Minibinder mutations against a Streptomyces DUF397 domain-containing protein

The target is a DUF397 domain-containing protein from Streptomyces.

Target sequence: MSKPGKARYRLSAVKASYEEAVGGSEVEVETDDGKVYTFPHPLFTDDDTAKAIDAAEGDGAKARVLLGDQWDAFVKSGGDANGLMLVYVAARSEMQDTLGKHRPTKR

Starting binder sequence: SNEEEKEFVRLLYYFTLSMLEDLEAAAPPEFRSVFRDQMAELESVMSSKDPTYRQMRSIFKAAMRAVDEVEAAEAAQ

Backbone model:
Amino acid sequence: MSKPGKARYRLSAVKASYEEAVGGSEVEVETDDGKVYTFPHPLFTDDDTAKAIDAAEGDGAKARVLLGDQWDAFVKSGGDANGLMLVYVAARSEMQDTLGKHRPTKR
Amino acid sequence: SNEEEKEFVRLLYYFTLSMLEDLEAAAPPEFRSVFRDQMAELESVMSSKDPTYRQMRSIFKAAMRAVDEVEAAEAAQ
Repeated sequence: MSKPGKARYRLSAVKASYEEAVGGSEVEVETDDGKVYTFPHPLFTDDDTAKAIDAAEGDGAKARVLLGDQWDAFVKSGGDANGLMLVYVAARSEMQDTLGKHRPTKR
Repeated sequence: SNEEEKEFVRLLYYFTLSMLEDLEAAAPPEFRSVFRDQMAELESVMSSKDPTYRQMRSIFKAAMRAVDEVEAAEAAQ
């Protein structure tokens, strides 16, 4: 057997380490009833979704785009658009801080 | 703001460059050019008049996809 798994293992490990450095590819938000809802981390959001969030007017429209099919359940759990967008802003702020810590010394 | 976007562009550039360097070093020799070519594109965008967050993010995401593509190509050998 050739060693394709060894090369795959090394590339995947690098990919995973960079995903982990920004907190993973998804952001979790927990409502007061203990249920967890997810949306893509800002770095990994597909381009169409990112454009829809930018174009949406106000926290209500943006939050609905972020949660998609989860929106109705999120509201039933006591979640609200303003709270969700605070989580989104926090994830972006945390990413900015994390990226600053990975600045290479050679550049 | 425009200044906040410029700072994000710089930060994402360094993060993406670091990842591409690590990917090139980890890649089988026959696939290292994939990541070197992405580093050249990254430098080209960063050297342009007005590099944007979306351009940098696109290169970052392309690097992530390239891992899967290289692994698939290697498995097909």

All structures and binding effects described here are computed predictions, not measurements.

Trial 1 mutates Phe8 to Leu in the binder's first helix, where the ring rests against target Arg92, Met95 and Gln96. Once this mutation is made, the binder is predicted to grip the target more tightly than the starting design does, and the variant becomes the incumbent, the best design so far. Leu8 keeps only the contact with target Met95. A smaller hydrophobic side chain may fit more comfortably, though the contacts alone do not explain the gain.

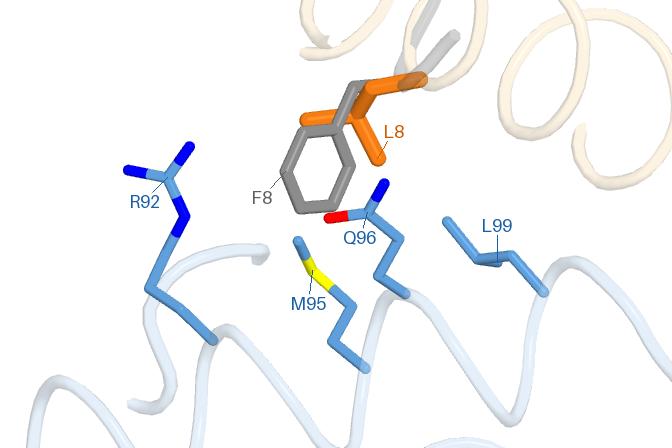
Phe8 to Leu beside target Arg92, Met95, Gln96 and Leu99, with the old side chain gray, the new one orange and target residues blue. In every panel, a dashed line is a polar contact in that particular model; the description keeps to bonds found in a majority of the models.

Trial 2 combines Phe15 to Gly, Phe60 to His and Ala75 to Ser. Phe15 lies against target Tyr18, Ala21, Val22, Leu99 and His102. In the third helix, Phe60 covers target Leu43 and Phe44, and Ala75 grazes target Arg8. Versus the incumbent, the variant is predicted to be a far weaker binder. Gly15 hardly reaches the target, His60 loses target Phe44, Ser75 makes no lasting contact, and binder Leu11 and Leu12 lose target Leu99. Stripping hydrophobic surface from both helices is a likely cause.

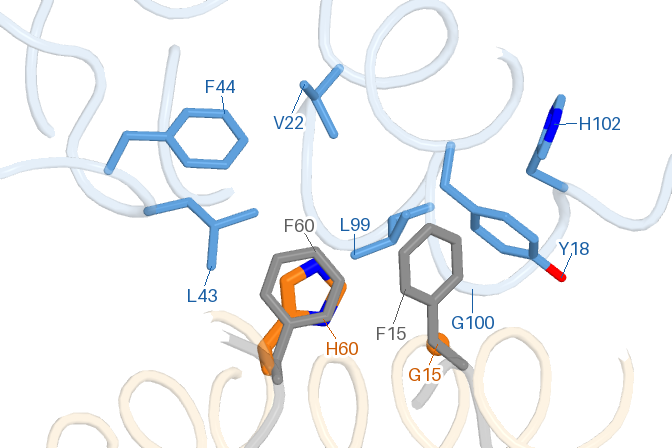
Phe15 to Gly and Phe60 to His, with target Tyr18, Val22, Leu43, Phe44 and Leu99.

Trial 3 makes Arg57 to Glu, Lys61 to Val and Ala75 to Gly. Arg57 and Lys61 both form salt bridges with target Asp47 and hydrogen-bond to the backbone of the target loop just before it, while Ala75 is peripheral. The variant shows sharply reduced binding in the prediction. Glu57 and Val61 still touch target Leu43 and Phe44 respectively, but the polar bonds are gone, and Gly75 only brushes target Arg8. Putting an acid in place of positive charge near an aspartate probably contributes.

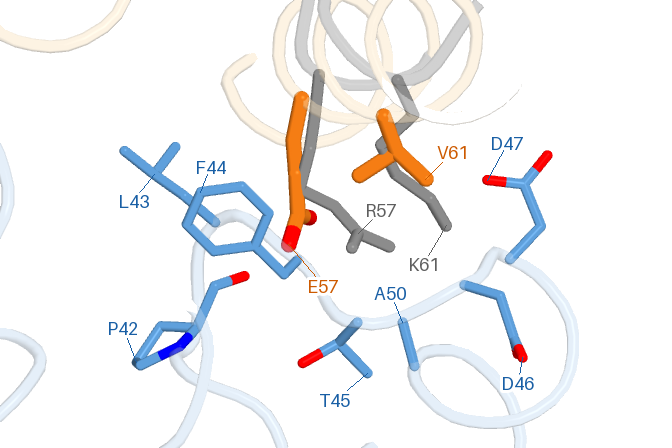
Arg57 to Glu and Lys61 to Val, with target Pro42 through Asp47.

Trial 4 changes Met64 to Arg, where the methionine sits against target Lys15, Glu19 and Phe44. With this mutation, computed binding comes out about equal to the incumbent's, so the incumbent stays. Arg64 forms a salt bridge with target Glu19 but also brings its charge close to target Lys15. The attraction and repulsion may roughly cancel.

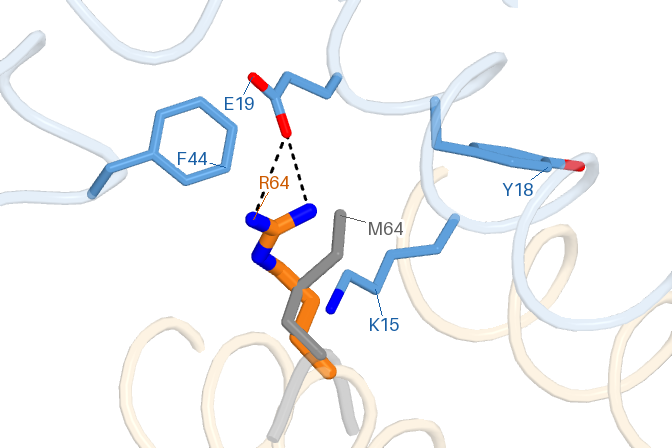
Met64 to Arg among target Lys15, Tyr18, Glu19 and Phe44.

Trial 5 tests Ser18 to Asn in the first helix. The serine touches target Tyr18 and hydrogen-bonds to it through both backbone and side chain. The mutation seems to leave predicted affinity intact, and it is not adopted. Asn18 retains only the backbone bond, while binder Glu7 gains a salt bridge with target Arg103. The serine hydroxyl appears dispensable.

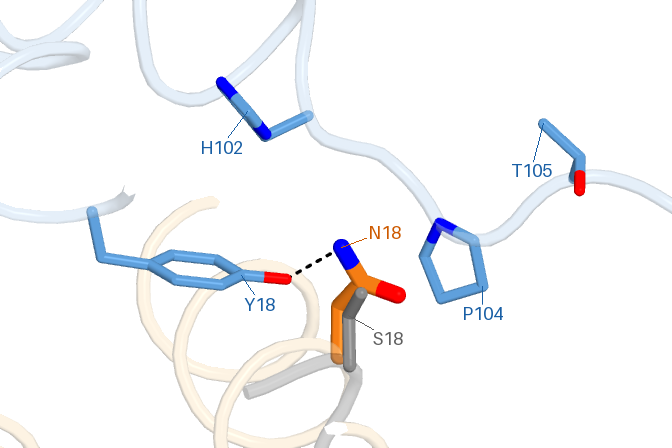
Ser18 to Asn near target Tyr18, His102 and Pro104.

Trial 6 brings together Ser18 to Gln, Ser58 to Glu and Phe60 to Tyr. Ser18 bonds to target Tyr18, Ser58 just reaches target Asp47, and Phe60 lies on target Leu43 and Phe44. These mutations leave the binder much weaker in the model. Gln18 hydrogen-bonds to target Tyr18 and meets target Arg103, but the backbone bond is lost. Tyr60 keeps the old ring's contacts, and Glu58 sits near the like charge of target Asp47. That repulsion is plausible as a cause, but it is not tested alone.

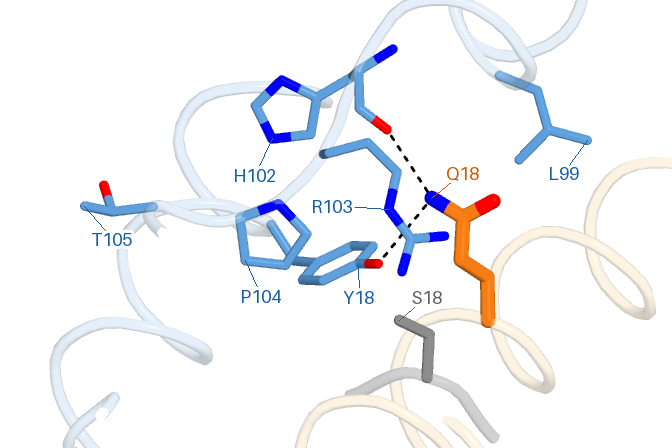
Ser18 to Gln near target Tyr18, Arg103 and Pro104.

Trial 7 combines Ser18 to Asn, Lys61 to Leu and Met64 to Arg. Ser18 engages target Tyr18, Lys61 contacts target Phe44, Thr45 and Asp47, and Met64 touches target Lys15, Glu19 and Phe44. Once these mutations are made, the binder is expected to hold the target more tightly than the incumbent does, and all three are carried forward. Asn18 stays on target Tyr18, Leu61 keeps only target Phe44, and Arg64 pairs with target Glu19. Asn18 and Arg64 are each neutral alone, so the gain may come from Leu61 or from the combination. Unlike in trial 3, binder Arg57 remains available to target Asp47.

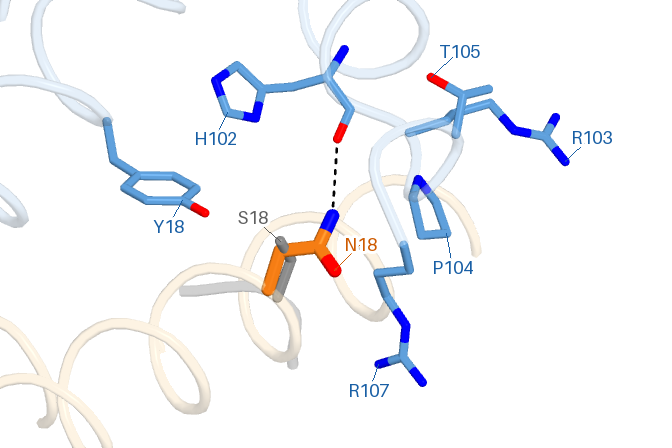
Ser18 to Asn with target Tyr18, His102, Arg103 and Pro104.

Trial 8 makes Lys6 to Arg, Tyr14 to Pro and Met19 to Phe, all in the first helix. Lys6 has no stable target contact, Tyr14 grazes target Pro104, and Met19 leans on target Tyr18. Versus the incumbent, the variant is probably the stronger binder by prediction, and it takes over with all three mutations. Neither Arg6 nor Pro14 holds a contact, whereas Phe19 spreads across target Val14, Lys15 and Tyr18. Broader packing by the ring is a reasonable explanation, although the proline could also act by reshaping the helix.

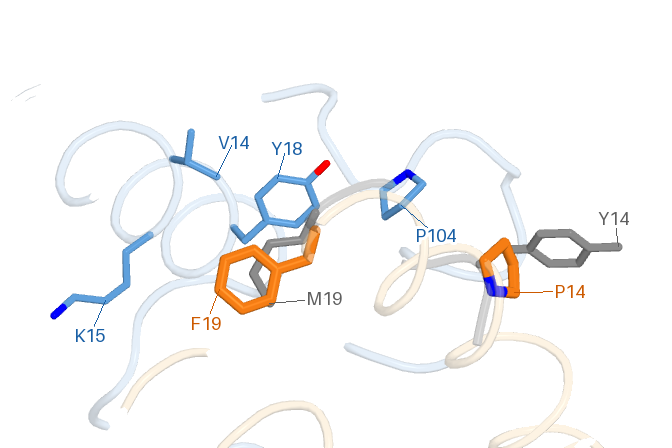
Met19 to Phe and Tyr14 to Pro, with target Val14, Lys15, Tyr18 and Pro104.

Trial 9 introduces Leu11 to Met, Leu12 to Asn and Phe15 to Ile. All three original binder residues meet target Leu99. Binder Leu11 also touches target Gln96 and Gly100, and Phe15 reaches target Tyr18, Ala21, Val22 and Pro104. The variant shows greatly reduced binding in the model. Met11 keeps only target Gln96, Asn12 skims target Met95, and Ile15 keeps only target Leu99. As in trial 2, the hydrophobic cluster around target Leu99 thins out, which likely accounts for much of the loss.

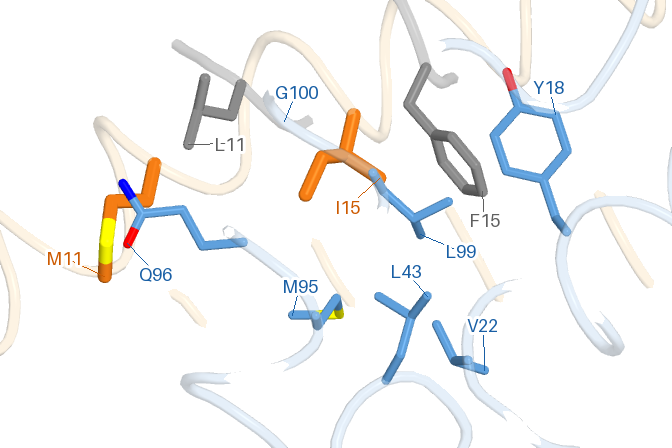
Phe15 to Ile and Leu11 to Met, with target Tyr18, Val22, Gln96, Leu99 and Gly100.

Trial 10 changes Asp22 to Ile in the first helix. The aspartate lies against target Val14 and Tyr18 and hydrogen-bonds to the tyrosine. With this mutation, predicted binding comes out far weaker than the incumbent's. Ile22 touches both residues and target Arg107 as well, but its side chain cannot hydrogen-bond, and binder Asn18 also loses its backbone bond to the tyrosine. The hydroxyl of target Tyr18 apparently needs a polar partner that extra hydrophobic contact cannot replace.

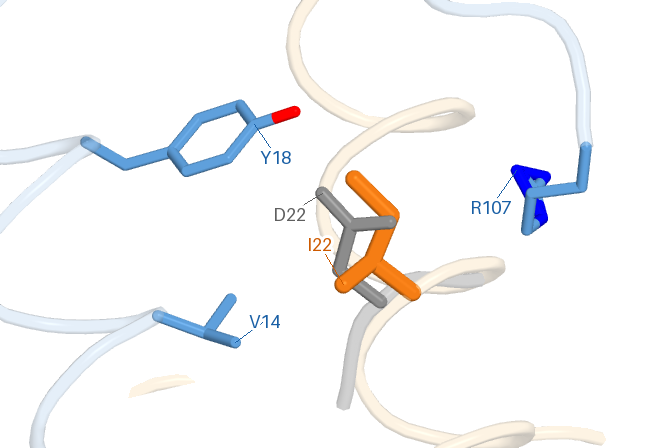
Asp22 to Ile beside target Val14, Tyr18 and Arg107.

Trial 11 combines Glu7 to Pro, Leu23 to Tyr and Val70 to Ala. Glu7 brushes target Gln96, Leu23 meets target Leu11 and Val14, and Val70 also rests on target Leu11. The mutations seem to diminish predicted affinity severely. No reliable bound structure emerges, so the new contacts are unknown. A second proline in the first helix, crowding by the tyrosine and a gap left by the alanine are all possible causes.

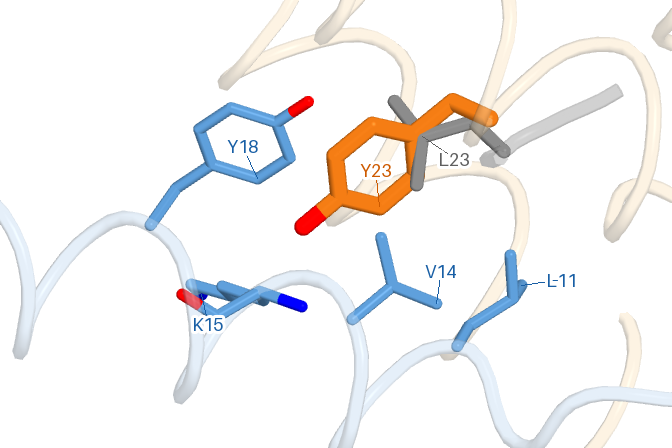
Leu23 to Tyr with target Leu11, Val14, Lys15 and Tyr18.

Trial 12 tests Arg57 to Gln. The arginine touches target Leu43, hydrogen-bonds to the backbone of target Thr45 and forms a salt bridge with target Asp47. The mutation leaves the binder weaker in the prediction. Gln57 bonds to the backbone of target Pro42, Leu43 and Thr45 but has no charge to offer the aspartate. Together with trial 3, this suggests that the positive charge matters beyond hydrogen bonding alone.

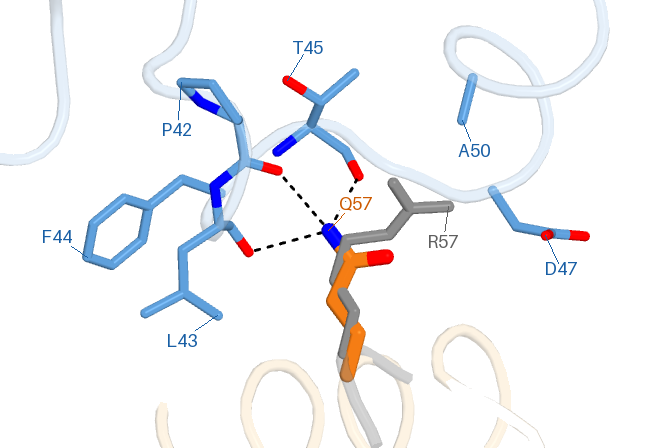
Arg57 to Gln beside target Pro42, Leu43, Thr45 and Asp47.

Trial 13 mutates Phe35 to Pro in the second helix, where the ring contacts target Leu11. Once this mutation is made, the binder is expected to grip the target more loosely than the incumbent does. Pro35 makes no lasting contact, and binder Phe31 meets target Leu11 instead. Losing the large side chain probably costs packing, and proline may also disturb the helix.

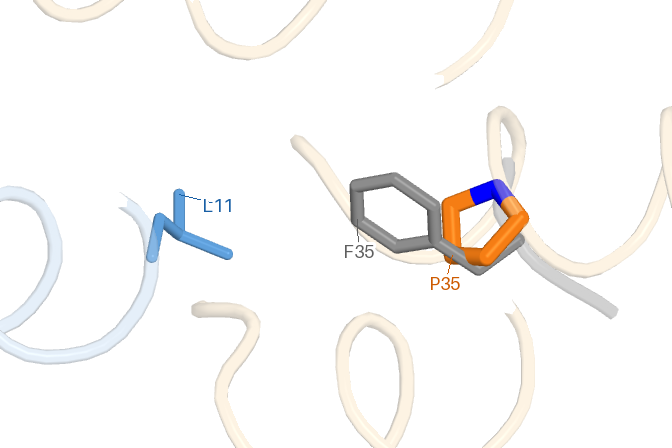
Phe35 to Pro near target Leu11.

Trial 14 changes Arg54 to Pro in the third helix, where the arginine forms a salt bridge with target Asp54. Versus the incumbent, the variant is predicted to be about as good a binder, and the incumbent is kept. Pro54 only grazes target Asp47, while binder Glu5 gains a salt bridge with target Arg92. The original bridge may contribute little, or contacts gained elsewhere may offset its loss.

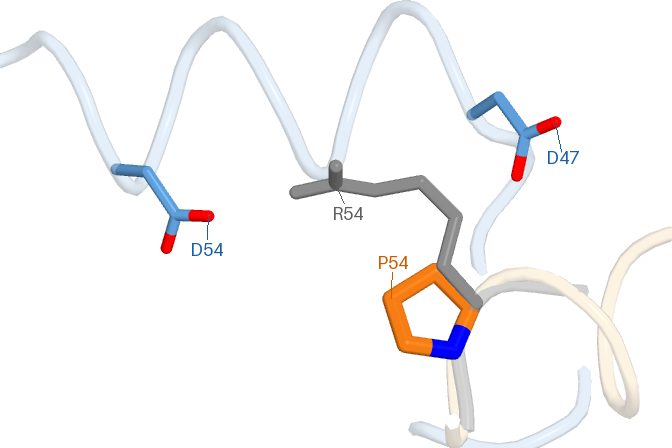
Arg54 to Pro with target Asp47 and Asp54.

Trial 15 makes Arg57 to Trp, Phe60 to Lys and Arg64 to Gln. Arg57 pairs with target Asp47, Phe60 covers target Leu43 and Phe44, and Arg64 touches target Lys15 and Phe44 while pairing with target Glu19. The variant shows much poorer computed binding. The model cannot place it on the target with confidence. Removing the salt-bridging arginines while putting a charge against hydrophobic loop residues probably undermines this side of the interface.

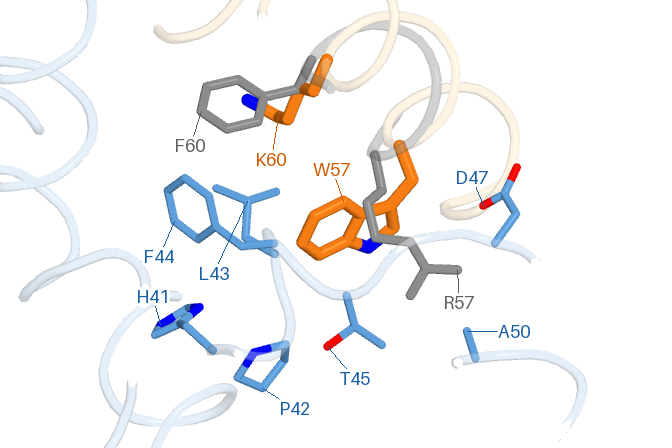
Arg57 to Trp and Phe60 to Lys, laid onto the incumbent's pose, with target Leu43, Phe44, Thr45 and Asp47.

Trial 16 combines Phe15 to Trp, Val67 to Trp and Glu71 to Leu. Phe15 sits between target Tyr18, Val22 and Leu99. In the third helix, Val67 touches target Leu11 and Lys15, and Glu71 lies against target Arg8 and hydrogen-bonds to target Ser12. With these mutations, predicted binding comes out far weaker than the incumbent's. The bound arrangement is too uncertain to give contacts. The tryptophans may be too bulky, and leucine cannot supply the glutamate's hydrogen bond.

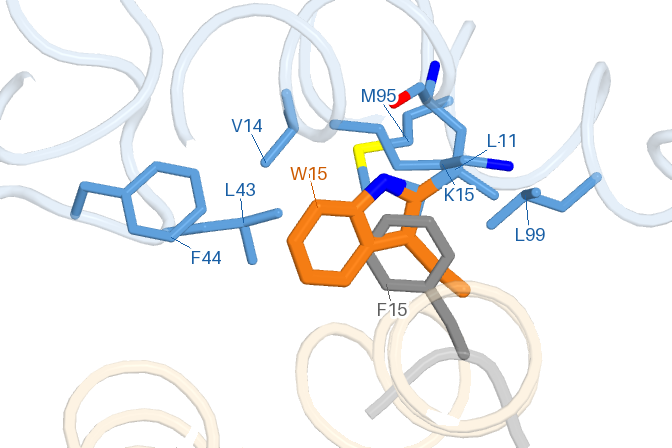
Phe15 to Trp with target Leu11, Val14, Lys15, Leu43, Phe44 and Leu99.

Trial 17 introduces Phe35 to Val, Leu61 to Tyr and Glu71 to Thr. Phe35 contacts target Leu11, Leu61 rests on target Phe44, and Glu71 meets target Arg8 and Ser12. The mutations seem to diminish modelled affinity greatly. Val35 loses its target contact, Tyr61 trades target Phe44 for a hydrogen bond to the backbone of target Thr45, and Thr71 scarcely reaches target Ser12. Lost packing at all three sites probably outweighs the new bond.

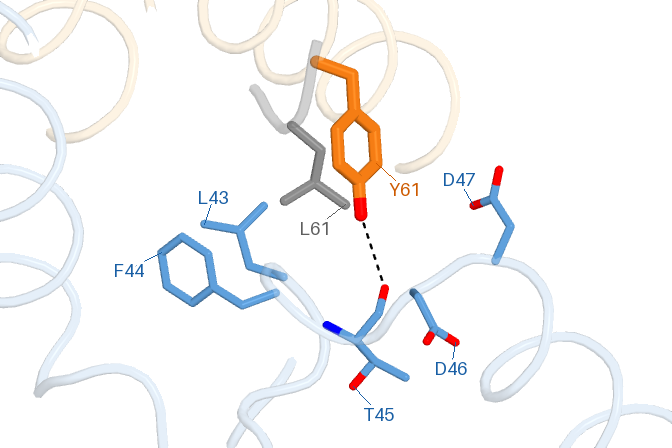
Leu61 to Tyr beside target Leu43 through Asp47.

The best design overall is the one from trial 8, which has a confidently modelled interface and is predicted to bind far better than the start. It carries Lys6 to Arg, Phe8 to Leu, Tyr14 to Pro, Ser18 to Asn, Met19 to Phe, Lys61 to Leu and Met64 to Arg.

Final binder sequence: SNEEERELVRLLYPFTLNFLEDLEAAAPPEFRSVFRDQMAELESVMSSKDPTYRQMRSIFLAARRAVDEVEAAEAAQ

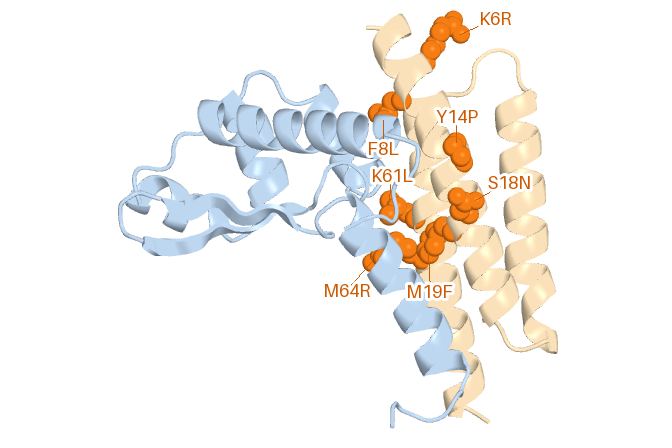
The final complex, with the target pale blue, the binder pale orange and side chains that differ from the start as orange spheres.

For this target, the predictions favor broad hydrophobic packing held by well-placed polar anchors. In the binder's first helix, they favor Leu8 against target Met95, Leu11 and Leu12 against target Leu99, and phenylalanines at 15 and 19 next to target Tyr18. Position 22 needs a hydrogen-bonding partner for that tyrosine, such as aspartate. Binder Leu23, Phe35, Val67 and Val70 surround target Leu11, and binder Phe60 and Leu61 cover target Phe44. Position 57 does best with arginine facing target Asp47, and binder Asp68 and Glu71 provide polar links to target Lys15 and Ser12. There is some latitude at binder positions 18 (serine or asparagine), 54 (arginine or proline) and 64 (methionine or arginine).

The predictions argue most directly against a hydrophobic residue at binder position 22, loss of the charge at 57 and proline at 35. On the less certain evidence of combined mutations, they also disfavor acids near target Asp47, replacing binder Phe15 or Phe60, and bulky aromatics at binder positions 23 and 67.